The surface this binder covers is a mixed one. Part of it is greasy, built from helix and strand side chains; beside that lies an arginine-rich loop, and beyond it a stretch with two neighbouring glutamates. It belongs to a nitroreductase/quinone reductase family protein from Micrococcales, and the binder is a nanobody. All structures and binding effects here are computed estimates, and only experiments could confirm them.

Target sequence: MGLQGSIKRGAADFHAALFRRLSSPKIHRIAGLPILLLTVTGRRSGKPFTTPVVYLEHEGGYAVVASAGGQAEEPQWFKNLRVAPQATIDLRDGPREVDVRIAPETERQGLWARFLVEGSTFASYEKKTDRPFAIAVLTPR
Starting binder sequence: QVQLVESGGGLVQAEGSLRLSCLVSGDILGYFDMGWYRQAPGKQREFVARIDGEGDTDYADSVRGRFTISKDNSKKTLYLQMGSLQPEDTAVYYCRLVDFFEYWGQGTQVTVSS

Co-folded model of the target and the binder:
């Protein structure tokens, strides 16, 4: 019953409630892609923050993209990821730790091309802003 | 079940001020980026302001310097303080989990008369 146990219990309760809310067929996918729950340590507070994100399977892990519906500003969860060596994901089977890396530009371009093909709205997001959408690769430990 | 309930809208004269509230049911306010969006008649919803648990904020250019987003986790409430209101601010205002396109409140009407 250490600190780790207390933090995980609170996060698990939140994950369960959120997945119960997201269990409808429409909520399992955004833009035609599956979603995972991503929990990242806050870059200032150290508190966990949980966000649903779409993903592609990539090299035994998961690629996630910071498109934020084409908003000009990068989403807060990706700002947290940029300084987090690890994060937690949940694909409806409970939380699992992953290592975080930011995809270098050549890999990003290839993954973005896959997002454009497989996701129904990403082309419209690209038209809304000049920023390239950063991609992180999440690898299970 | 998560619910978002907006309140505080109304009729206000130009240059006036108004404070909107969004009560967030459930214990989720500290875990999500929260935001305000608005929709004028015949237009698409547009981003107004965003805040995260780290205190970072972001605003649409049209409201920067006039509107302030804040939250009170103990009261489970998100706020939008709107100052120097103009007729083009007339819209239904919605609070939202920023990365949840499926989860909106019912909105609160703000009408700014000249």
């Amino acid at each position: 019953m250490g600190l780790q146990g207390s933090i995980k219990r609170g996060a698990a309760d939140f994950h369960a409630a959120l997945f119960r809310r997201l269990s409808s067929p429409k909520i399992h996918r955004i833009a035609g892609l599956p979603i995972l729950l991503l929990t990242v340590t806050g870059r200032r507070s150290g508190k966990p923050f949980t966000t649903p994100v779409v993903y592609l399977e990539h090299e035994g892990g998961y690629a996630v993209v910071a498109s934020a519906g084409g908003q000009a500003e990068e989403p807060q969860w990706f700002k947290n990821l940029r300084v987090a060596p690890q994060a937690t994901i949940d694909l409806r089977d409970g939380p699992r730790e992953v290592d975080v890396r930011i995809a270098p530009e050549t890999e990003r371009q290839g993954l973005w091309a896959r997002f454009l093909v497989e996701g129904s709205t990403f082309a419209s997001y690209e038209k809304k802003t000049d920023r390239p959408f950063a991609i992180a690769v999440l690898t299970p430990r | 079940q998560v619910q978002l309930v907006e309140s505080g809208g109304g009729l206000v004269q130009a240059e006036g001020s108004l404070r909107l509230s969004c009560l967030v049911s459930g214990d989720i306010l500290g875990y999500f980026d929260m935001g305000w969006y608005r929709q004028a008649p015949g237009k698409q919803r547009e981003f107004v302001a965003r805040i995260d648990g780290e205190g970072d904020t972001d605003y649409a250019d049209s409201v920067r310097g006039r509107f302030t987003i804040s939250k009170d986790n103990s009261k489970k409430t998100l706020y939008l303080q709107m100052g120097s209101l103009q007729p083009e601010d007339t819209a239904v205002y919605y609070c939202r989990l920023v990365d949840f396109f499926e989860y909106w409140g019912q909105g609160t009407q703000v009408t700014v008369s000249s």

Residues are numbered sequentially along each chain as shown. In the starting model, binder Y31 and F32 (CDR1) lie against target F14 and L18. In CDR2, binder D52 and D56 form salt bridges in the target's R43/R44 loop, E54 hydrogen-bonds to S45, and R50 hydrogen-bonds to Q71. Binder F100 and F101 (CDR3) cover L22, P52 and I30. Each step below mutates the reference, which is the best design so far; at first, that is the starting design.

Step 1 makes the mutations D58S and F101M. Binder D58, in CDR2, sits against target E73, so two negative charges are close together. Binder F101, in CDR3, rests on target I30. Briefly: D58S with F101M, and predicted binding?

Result: Improves it, plainly, in the prediction. The double mutant becomes the reference. S58 now hydrogen-bonds to E73, while M101 only grazes L22 and the pose shifts a little. Exchanging a repelling charge for a small polar group probably helps, though the two mutations are not tested apart.

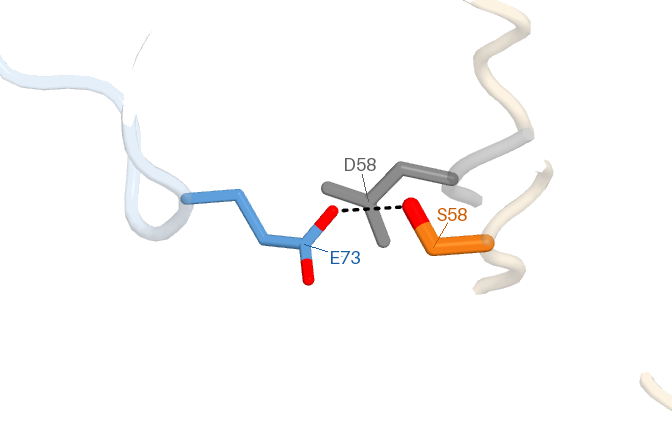
Close-up of D58S beside target E73, with the old side chain in gray, the new one in orange and the target's residue in blue. Each close-up shows one of several predicted models, with close polar atoms joined by dashes; the discussion ignores those that don't recur across predictions.

Step 2 combines F32V, R50S, D56Y and S58L. In the reference, binder F32 lies against target F14; R50 forms a salt bridge with E73 and bonds to the backbone of E74; D56 pairs with R43 and R44; S58 hydrogen-bonds to E73. How do these four mutations alter the way the binder is predicted to recognise the target?

Result: Predicted recognition worsens by a wide margin, and the reference stays as it was. The model settles on no trustworthy pose, so there are no new contacts to read. A likely factor is charge: neither S50 nor Y56 can form the salt bridges of the residues they replace.

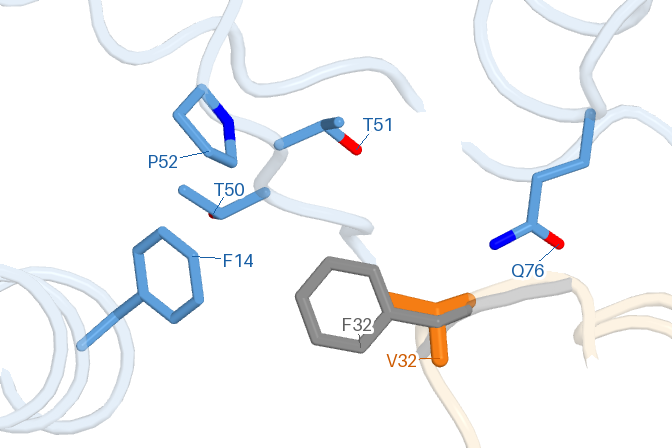
Close-up of F32V laid onto the earlier design's pose, with target residues F14, T50, T51, P52 and Q76.

Step 3 makes M34V and E54D. Binder M34, in CDR1, has no steady contact with the target. Binder E54, in CDR2, hydrogen-bonds to S45 and to the backbone of R44 and S45, and lies against F49. Weaker or stronger, by prediction: the binder with M34V and E54D?

Result: Weaker, by a plain but not extreme margin, so the reference is kept. The variant's pose is too uncertain to show what D54 touches. Aspartate keeps the negative charge but is shorter than glutamate, so it may hold fewer of those contacts.

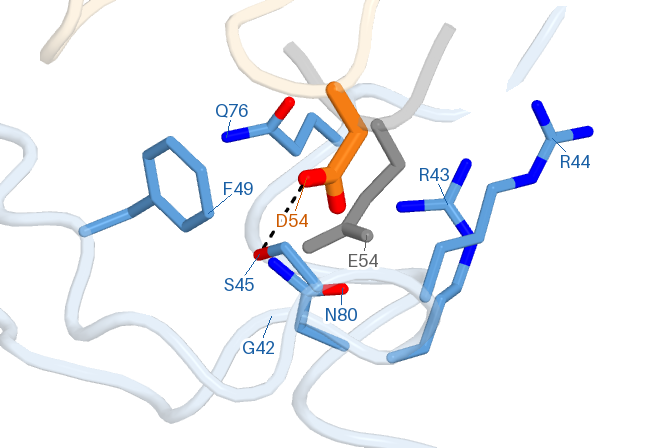
Close-up of E54D, with target residues G42, R43, R44, S45, F49, Q76 and N80.

Step 4 brings together Y31F, D52S, G53R and S58P. Binder Y31 lies on target F49, and its backbone hydrogen-bonds to Q76. D52 forms a salt bridge with R43, the backbone of G53 bonds to Q76, and S58 bonds to E73. Would ordering this quadruple mutant be expected to give a better binder than the reference?

Result: No, a much worse binder is predicted, and the reference does not change. Again no reliable pose emerges. S52 cannot pair with R43 as a charged aspartate does, and P58 has no polar side chain to offer E73. Either could contribute; the step does not say how G53R would behave without the others.

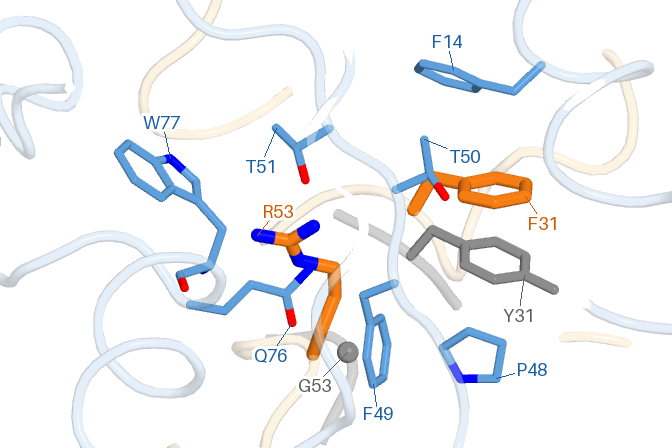
Close-up of Y31F and G53R laid onto the earlier design's pose, with target residues F14, P48, F49, T50, T51, Q76 and W77.

Step 5 tries Y31L, D52W, R96K and D99N. The roles of binder Y31 and D52 are as in step 4. In CDR3, R96 grazes target Q71 and D99 lightly touches P75 and W77. Would these mutations help or hurt the predicted interaction with the target?

Result: Hurt, and heavily, according to the model; the reference stands. The contacts of the new side chains cannot be read with any confidence. D52W removes the charge that faces R43, which is a plausible cause, but four changes at once leave the blame undivided.

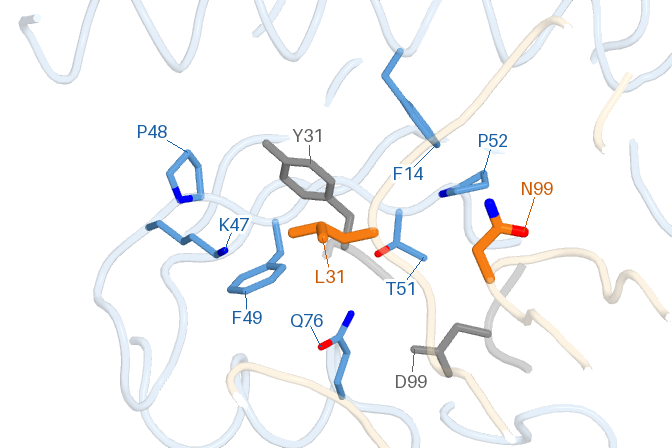
Close-up of Y31L and D99N laid onto the earlier design's pose, with target residues F14, K47, P48, F49, T51, P52 and Q76.

Step 6 makes G53R and R96S. Binder G53 has no side chain and meets the target through a backbone hydrogen bond to Q76. Binder R96 only brushes Q71. Characterise the predicted effect of G53R with R96S on binding to the target.

Result: Favourable: predicted binding improves by a large margin, and this design becomes the reference. R53 lies against target F49 and hydrogen-bonds to T51 and to the backbone of T50, while S96 touches nothing steadily. The pose shifts, and Y31 now rests on F14 and L18, though its backbone bond to Q76 is gone. The new arginine contacts probably matter, but R96S changes alongside them.

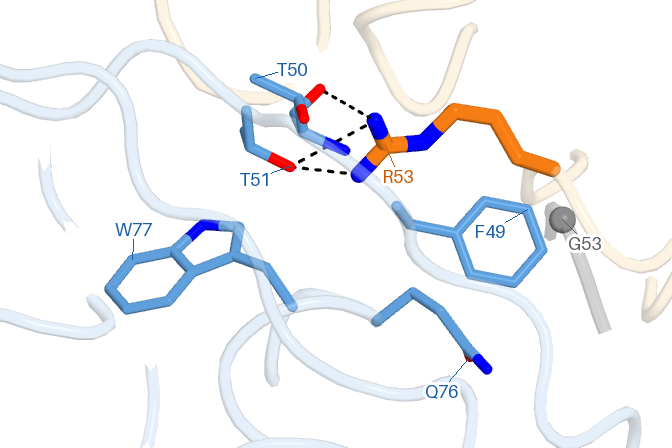
Close-up of G53R, with target residues F49, T50, T51, Q76 and W77.

Step 7 makes R53G and E54D. Binder R53 has the contacts with F49, T50 and T51 just described; its neighbour E54 hydrogen-bonds to S45 and lies on F49. Briefly: R53G with E54D, and predicted binding?

Result: Impairs it severely, in the prediction, so the reference is retained. No dependable pose is found. Glycine has no side chain to replace the arginine's contacts, which fits the gain in step 6, although E54D may share the responsibility.

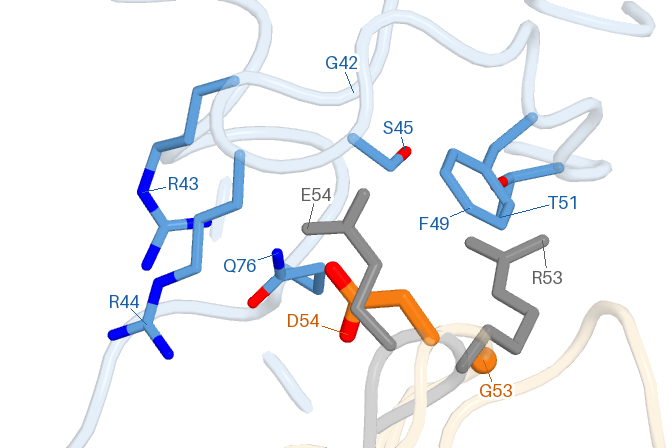
Close-up of E54D and R53G laid onto the earlier design's pose, with target residues G42, R43, R44, S45, F49, T51 and Q76.

Step 8 makes G26I and M101F. The backbone of binder G26, at the start of CDR1, hydrogen-bonds to target R21. Binder M101, in CDR3, rests on G69. How does this pair alter the way the binder is predicted to recognise the target?

Result: Predicted recognition worsens, plainly rather than drastically, and the reference holds. This time the contacts are readable. I26 only skims R21, and F101 leaves G69 for a glancing touch on Y125. Binder E102 and Y103 come away from I30, while R50 gains a salt bridge with E73. The lost contacts probably outweigh that one gain.

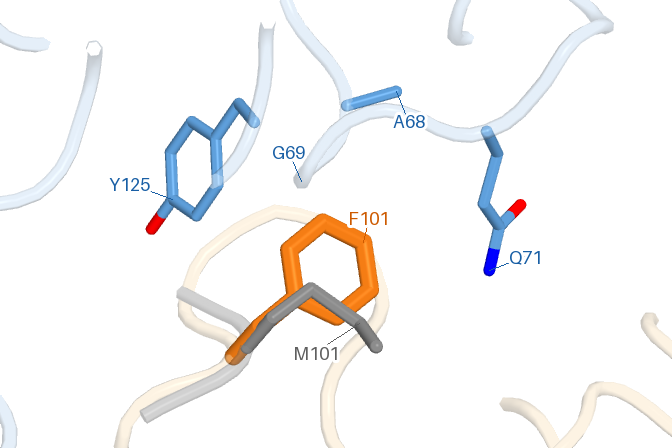
Close-up of M101F, with target residues A68, G69, Q71 and Y125.

Step 9 makes D33G and E102A. Binder D33, in CDR1, hydrogen-bonds to the backbone of target Q76. Binder E102, in CDR3, bonds to Y125 and lies against I30 and T121. Weaker or stronger, by prediction: the binder with D33G and E102A?

Result: Much weaker, as modelled, and the reference is unchanged. The variant gives no pose worth interpreting. Neither glycine nor alanine has a polar side chain, so both hydrogen bonds would be expected to go.

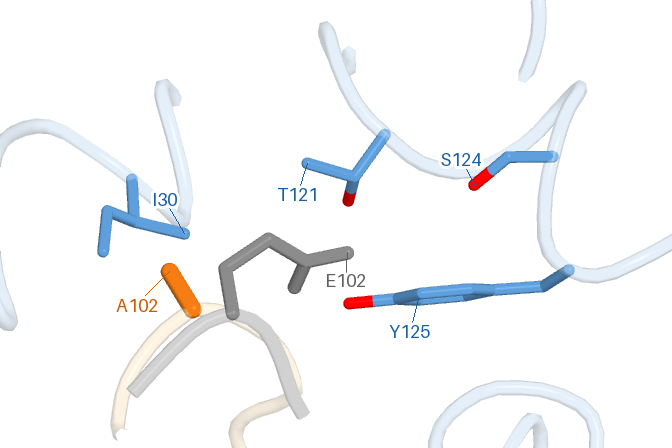
Close-up of E102A laid onto the earlier design's pose, with target residues I30, T121, S124 and Y125.

Step 10 makes D99Y and Y103L, both in CDR3. Binder D99 hydrogen-bonds to target W77, and binder Y103 covers K26, I27 and I30. Would ordering D99Y with Y103L be expected to give a better binder than the reference?

Result: No, the prediction is a far worse binder, and the reference remains. Where the new side chains would sit stays unclear. Tyrosine is much larger than the aspartate it replaces, so crowding at 99 is one possibility; the loss of the ring at 103 is another.

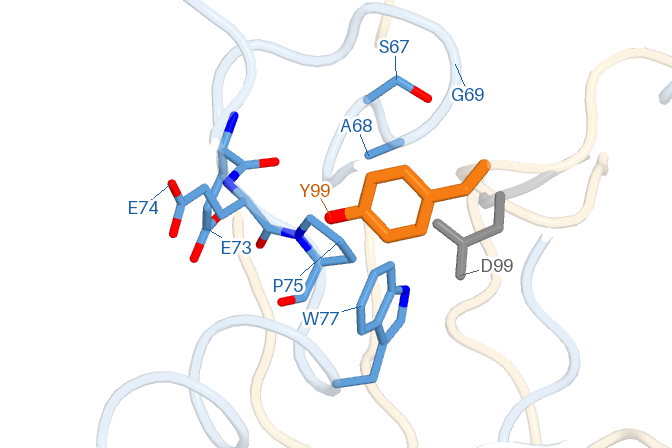
Close-up of D99Y laid onto the earlier design's pose, with target residues S67, A68, G69, E73, E74, P75 and W77.

Step 11 makes R50Y and S58R in CDR2. Binder R50 hydrogen-bonds to the backbone of target E73, and binder S58 also hydrogen-bonds to E73. Would R50Y and S58R help or hurt the predicted interaction?

Result: Hurt, by a large predicted margin; the reference carries on. The pose is not reliable enough to interpret. Tyrosine lacks the positive charge that suits the glutamates near position 50. By charge alone R58 could suit E73, so the contacts do not explain the whole result.

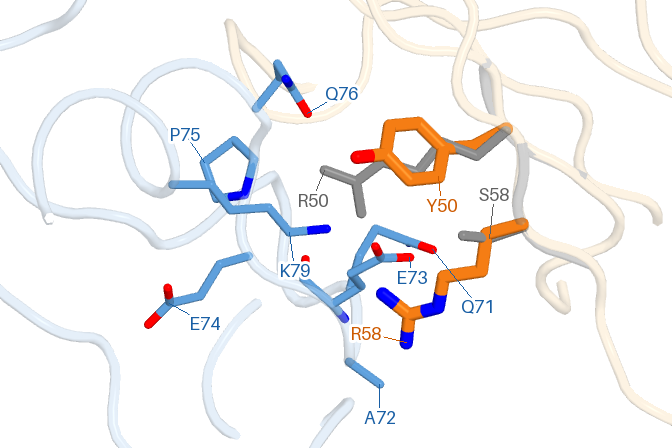
Close-up of R50Y and S58R laid onto the earlier design's pose, with target residues Q71, A72, E73, E74, P75, Q76 and K79.

Step 12 makes Y31R and D33G in CDR1. Binder Y31 lies against target F14, L18 and T50, and D33 bonds to the backbone of Q76. Characterise the predicted effect of Y31R with D33G on binding.

Result: Unfavourable: predicted binding suffers badly, and the reference keeps its place. No clear placement emerges for R31. A charged side chain is probably a poor match for F14 and L18, and G33 cannot make its predecessor's side-chain bond.

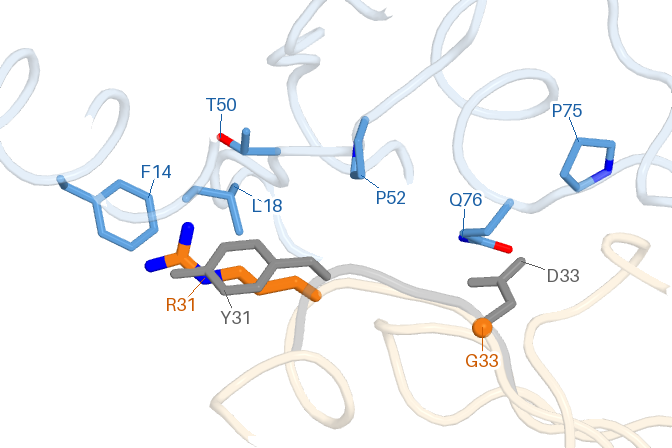
Close-up of Y31R and D33G laid onto the earlier design's pose, with target residues F14, L18, T50, P52, P75 and Q76.

Step 13 makes Y31R again, now with R53Q. Binder Y31 has the contacts given in step 12; binder R53 lies on target F49 and bonds to T51 and the backbone of T50. Briefly: Y31R with R53Q, and predicted binding?

Result: Impairs it, again by a wide computed margin, and the reference is not replaced. The model offers no firm pose. Glutamine is polar but shorter than arginine and uncharged, so it may not cover the same ground, while R31 brings the same mismatch as before.

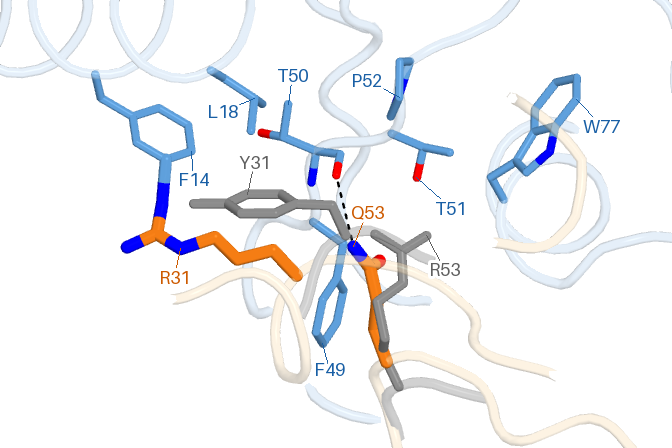
Close-up of R53Q and Y31R, with target residues F14, L18, F49, T50, T51, P52 and W77.

Step 14 makes Y31K, D33P, R50H and S58N. Together these binder residues touch F14, L18 and T50 (Y31), the backbones of Q76 (D33) and E73 (R50), and the E73 side chain (S58). How do the four mutations alter the way the binder is predicted to recognise the target?

Result: Predicted recognition worsens greatly, and the reference survives. The new contacts cannot be resolved. K31 puts a charge against greasy residues, and P33 has no polar side chain for Q76; the separate contributions are unknown.

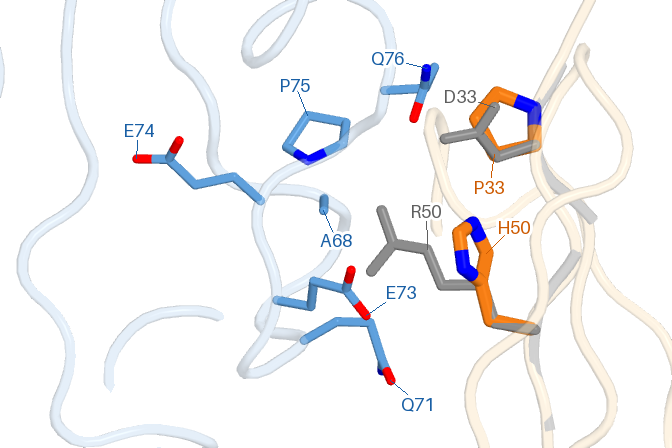
Close-up of R50H and D33P laid onto the earlier design's pose, with target residues A68, Q71, E73, E74, P75 and Q76.

Step 15 makes Y31N and R50F. Binder Y31 still covers F14, L18 and T50, and R50 still bonds to the backbone of E73. Weaker or stronger, by prediction: the binder with Y31N and R50F?

Result: Far weaker, in the model's estimate, so the reference stays. The pose is left undecided. N31 is small and polar where an aromatic ring covers greasy residues, and F50 has no charge for the glutamates; either or both may be at fault.

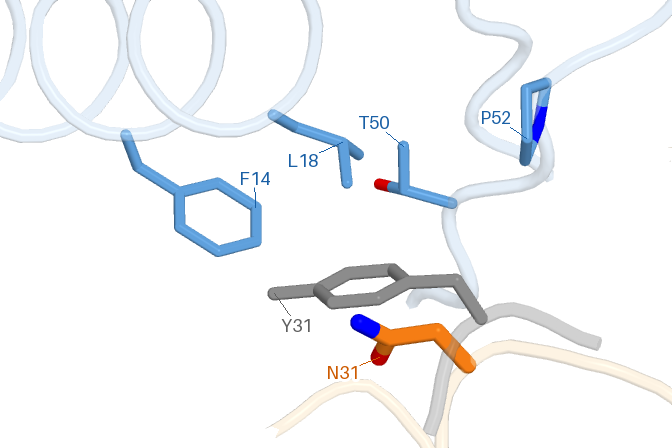
Close-up of Y31N laid onto the earlier design's pose, with target residues F14, L18, T50 and P52.

Step 16 makes Y31G, M34I, E54D and S58D. Binder Y31 and S58 are placed as before, M34 has no steady target contact, and E54 bonds to S45 and lies on F49. Would ordering this combination be expected to give a better binder than the reference?

Result: No, a much worse binder is predicted, and the reference is kept. No pose can be trusted. G31 removes the ring altogether, and D58 brings back a negative charge near E73, the feature present before step 1.

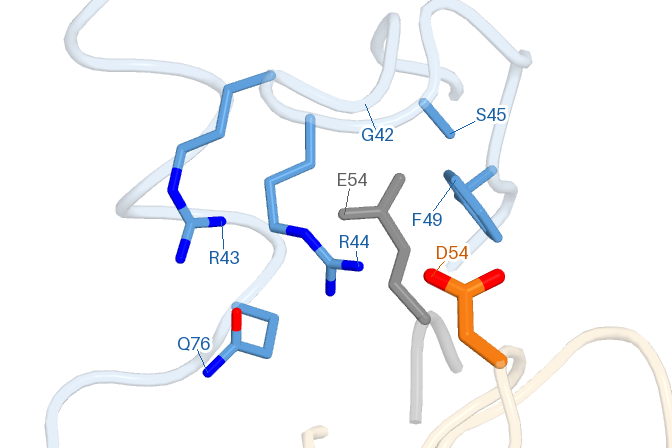
Close-up of E54D, with target residues G42, R43, R44, S45, F49 and Q76.

Step 17 makes L29W, M34V, E54D and S96Y. Binder L29, M34 and S96 have no steady contact with the target; E54 bonds to S45, side chain and backbone, and lies on F49. Would these mutations help or hurt the predicted interaction?

Result: Help, plainly, in the prediction, and the new design becomes the reference. Y96 lies against target Q71 and hydrogen-bonds to it. D54 stays on F49 and bonds to S45 and Q76. Binder Y37 and R50 also gain bonds to Q71, and R50 a salt bridge with E73. W29 and V34 still touch nothing steadily. Y96, both aromatic and polar, probably contributes, but no variant isolates it.

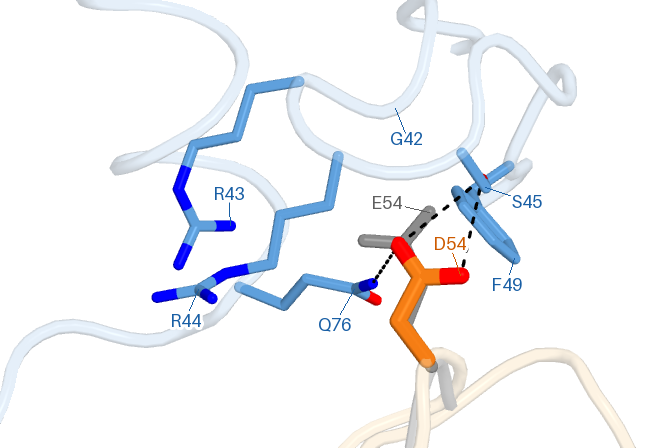
Close-up of E54D, with target residues G42, R43, R44, S45, F49 and Q76.

The design from step 17 is the best overall, predicted to bind far better than the starting one. It differs from the start by L29W, M34V, G53R, E54D, D58S, R96Y and F101M.

Final binder sequence: QVQLVESGGGLVQAEGSLRLSCLVSGDIWGYFDVGWYRQAPGKQREFVARIDRDGDTSYADSVRGRFTISKDNSKKTLYLQMGSLQPEDTAVYYCYLVDFMEYWGQGTQVTVSS

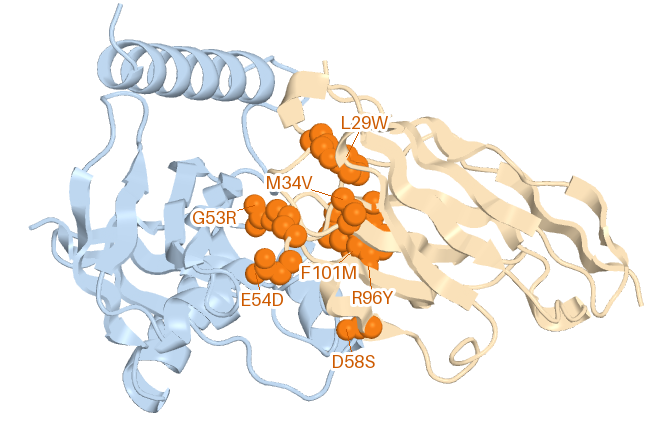
The whole final complex, with the target in pale blue, the binder in pale orange, and the side chains that differ from the start as orange spheres.

What does this target want from a binder? At position 31, the predictions favor tyrosine, whose ring covers F14 and L18; every replacement tried there, whether greasy, polar, charged or absent, belongs to a losing combination. At 33 they favor aspartate, bonded to the backbone of Q76. At 50 they favor arginine, facing E73 and E74, and at 52 and 56 aspartate near the R43/R44 loop. At 53, a long arginine reaching F49, T50 and T51 accompanies the largest gain, and both attempts to replace it fare badly.

At 58, a small polar serine suits E73 best among the residues tried, and an acid there is best avoided. Position 96 favors tyrosine against Q71. Positions 99 and 102 favor their original acids, near W77 and Y125. Position 54 needs an acid, but which one is unsettled: aspartate appears in three losing combinations and in the final design. Position 101 leans towards methionine over phenylalanine, on the evidence of paired mutations only.

Most of these lessons come from mutations made together, so they are leanings rather than proofs. In short, the predictions favor an aromatic ring on the greasy patch, acids by the arginines and an arginine by the glutamates, and they disfavor giving up those matches.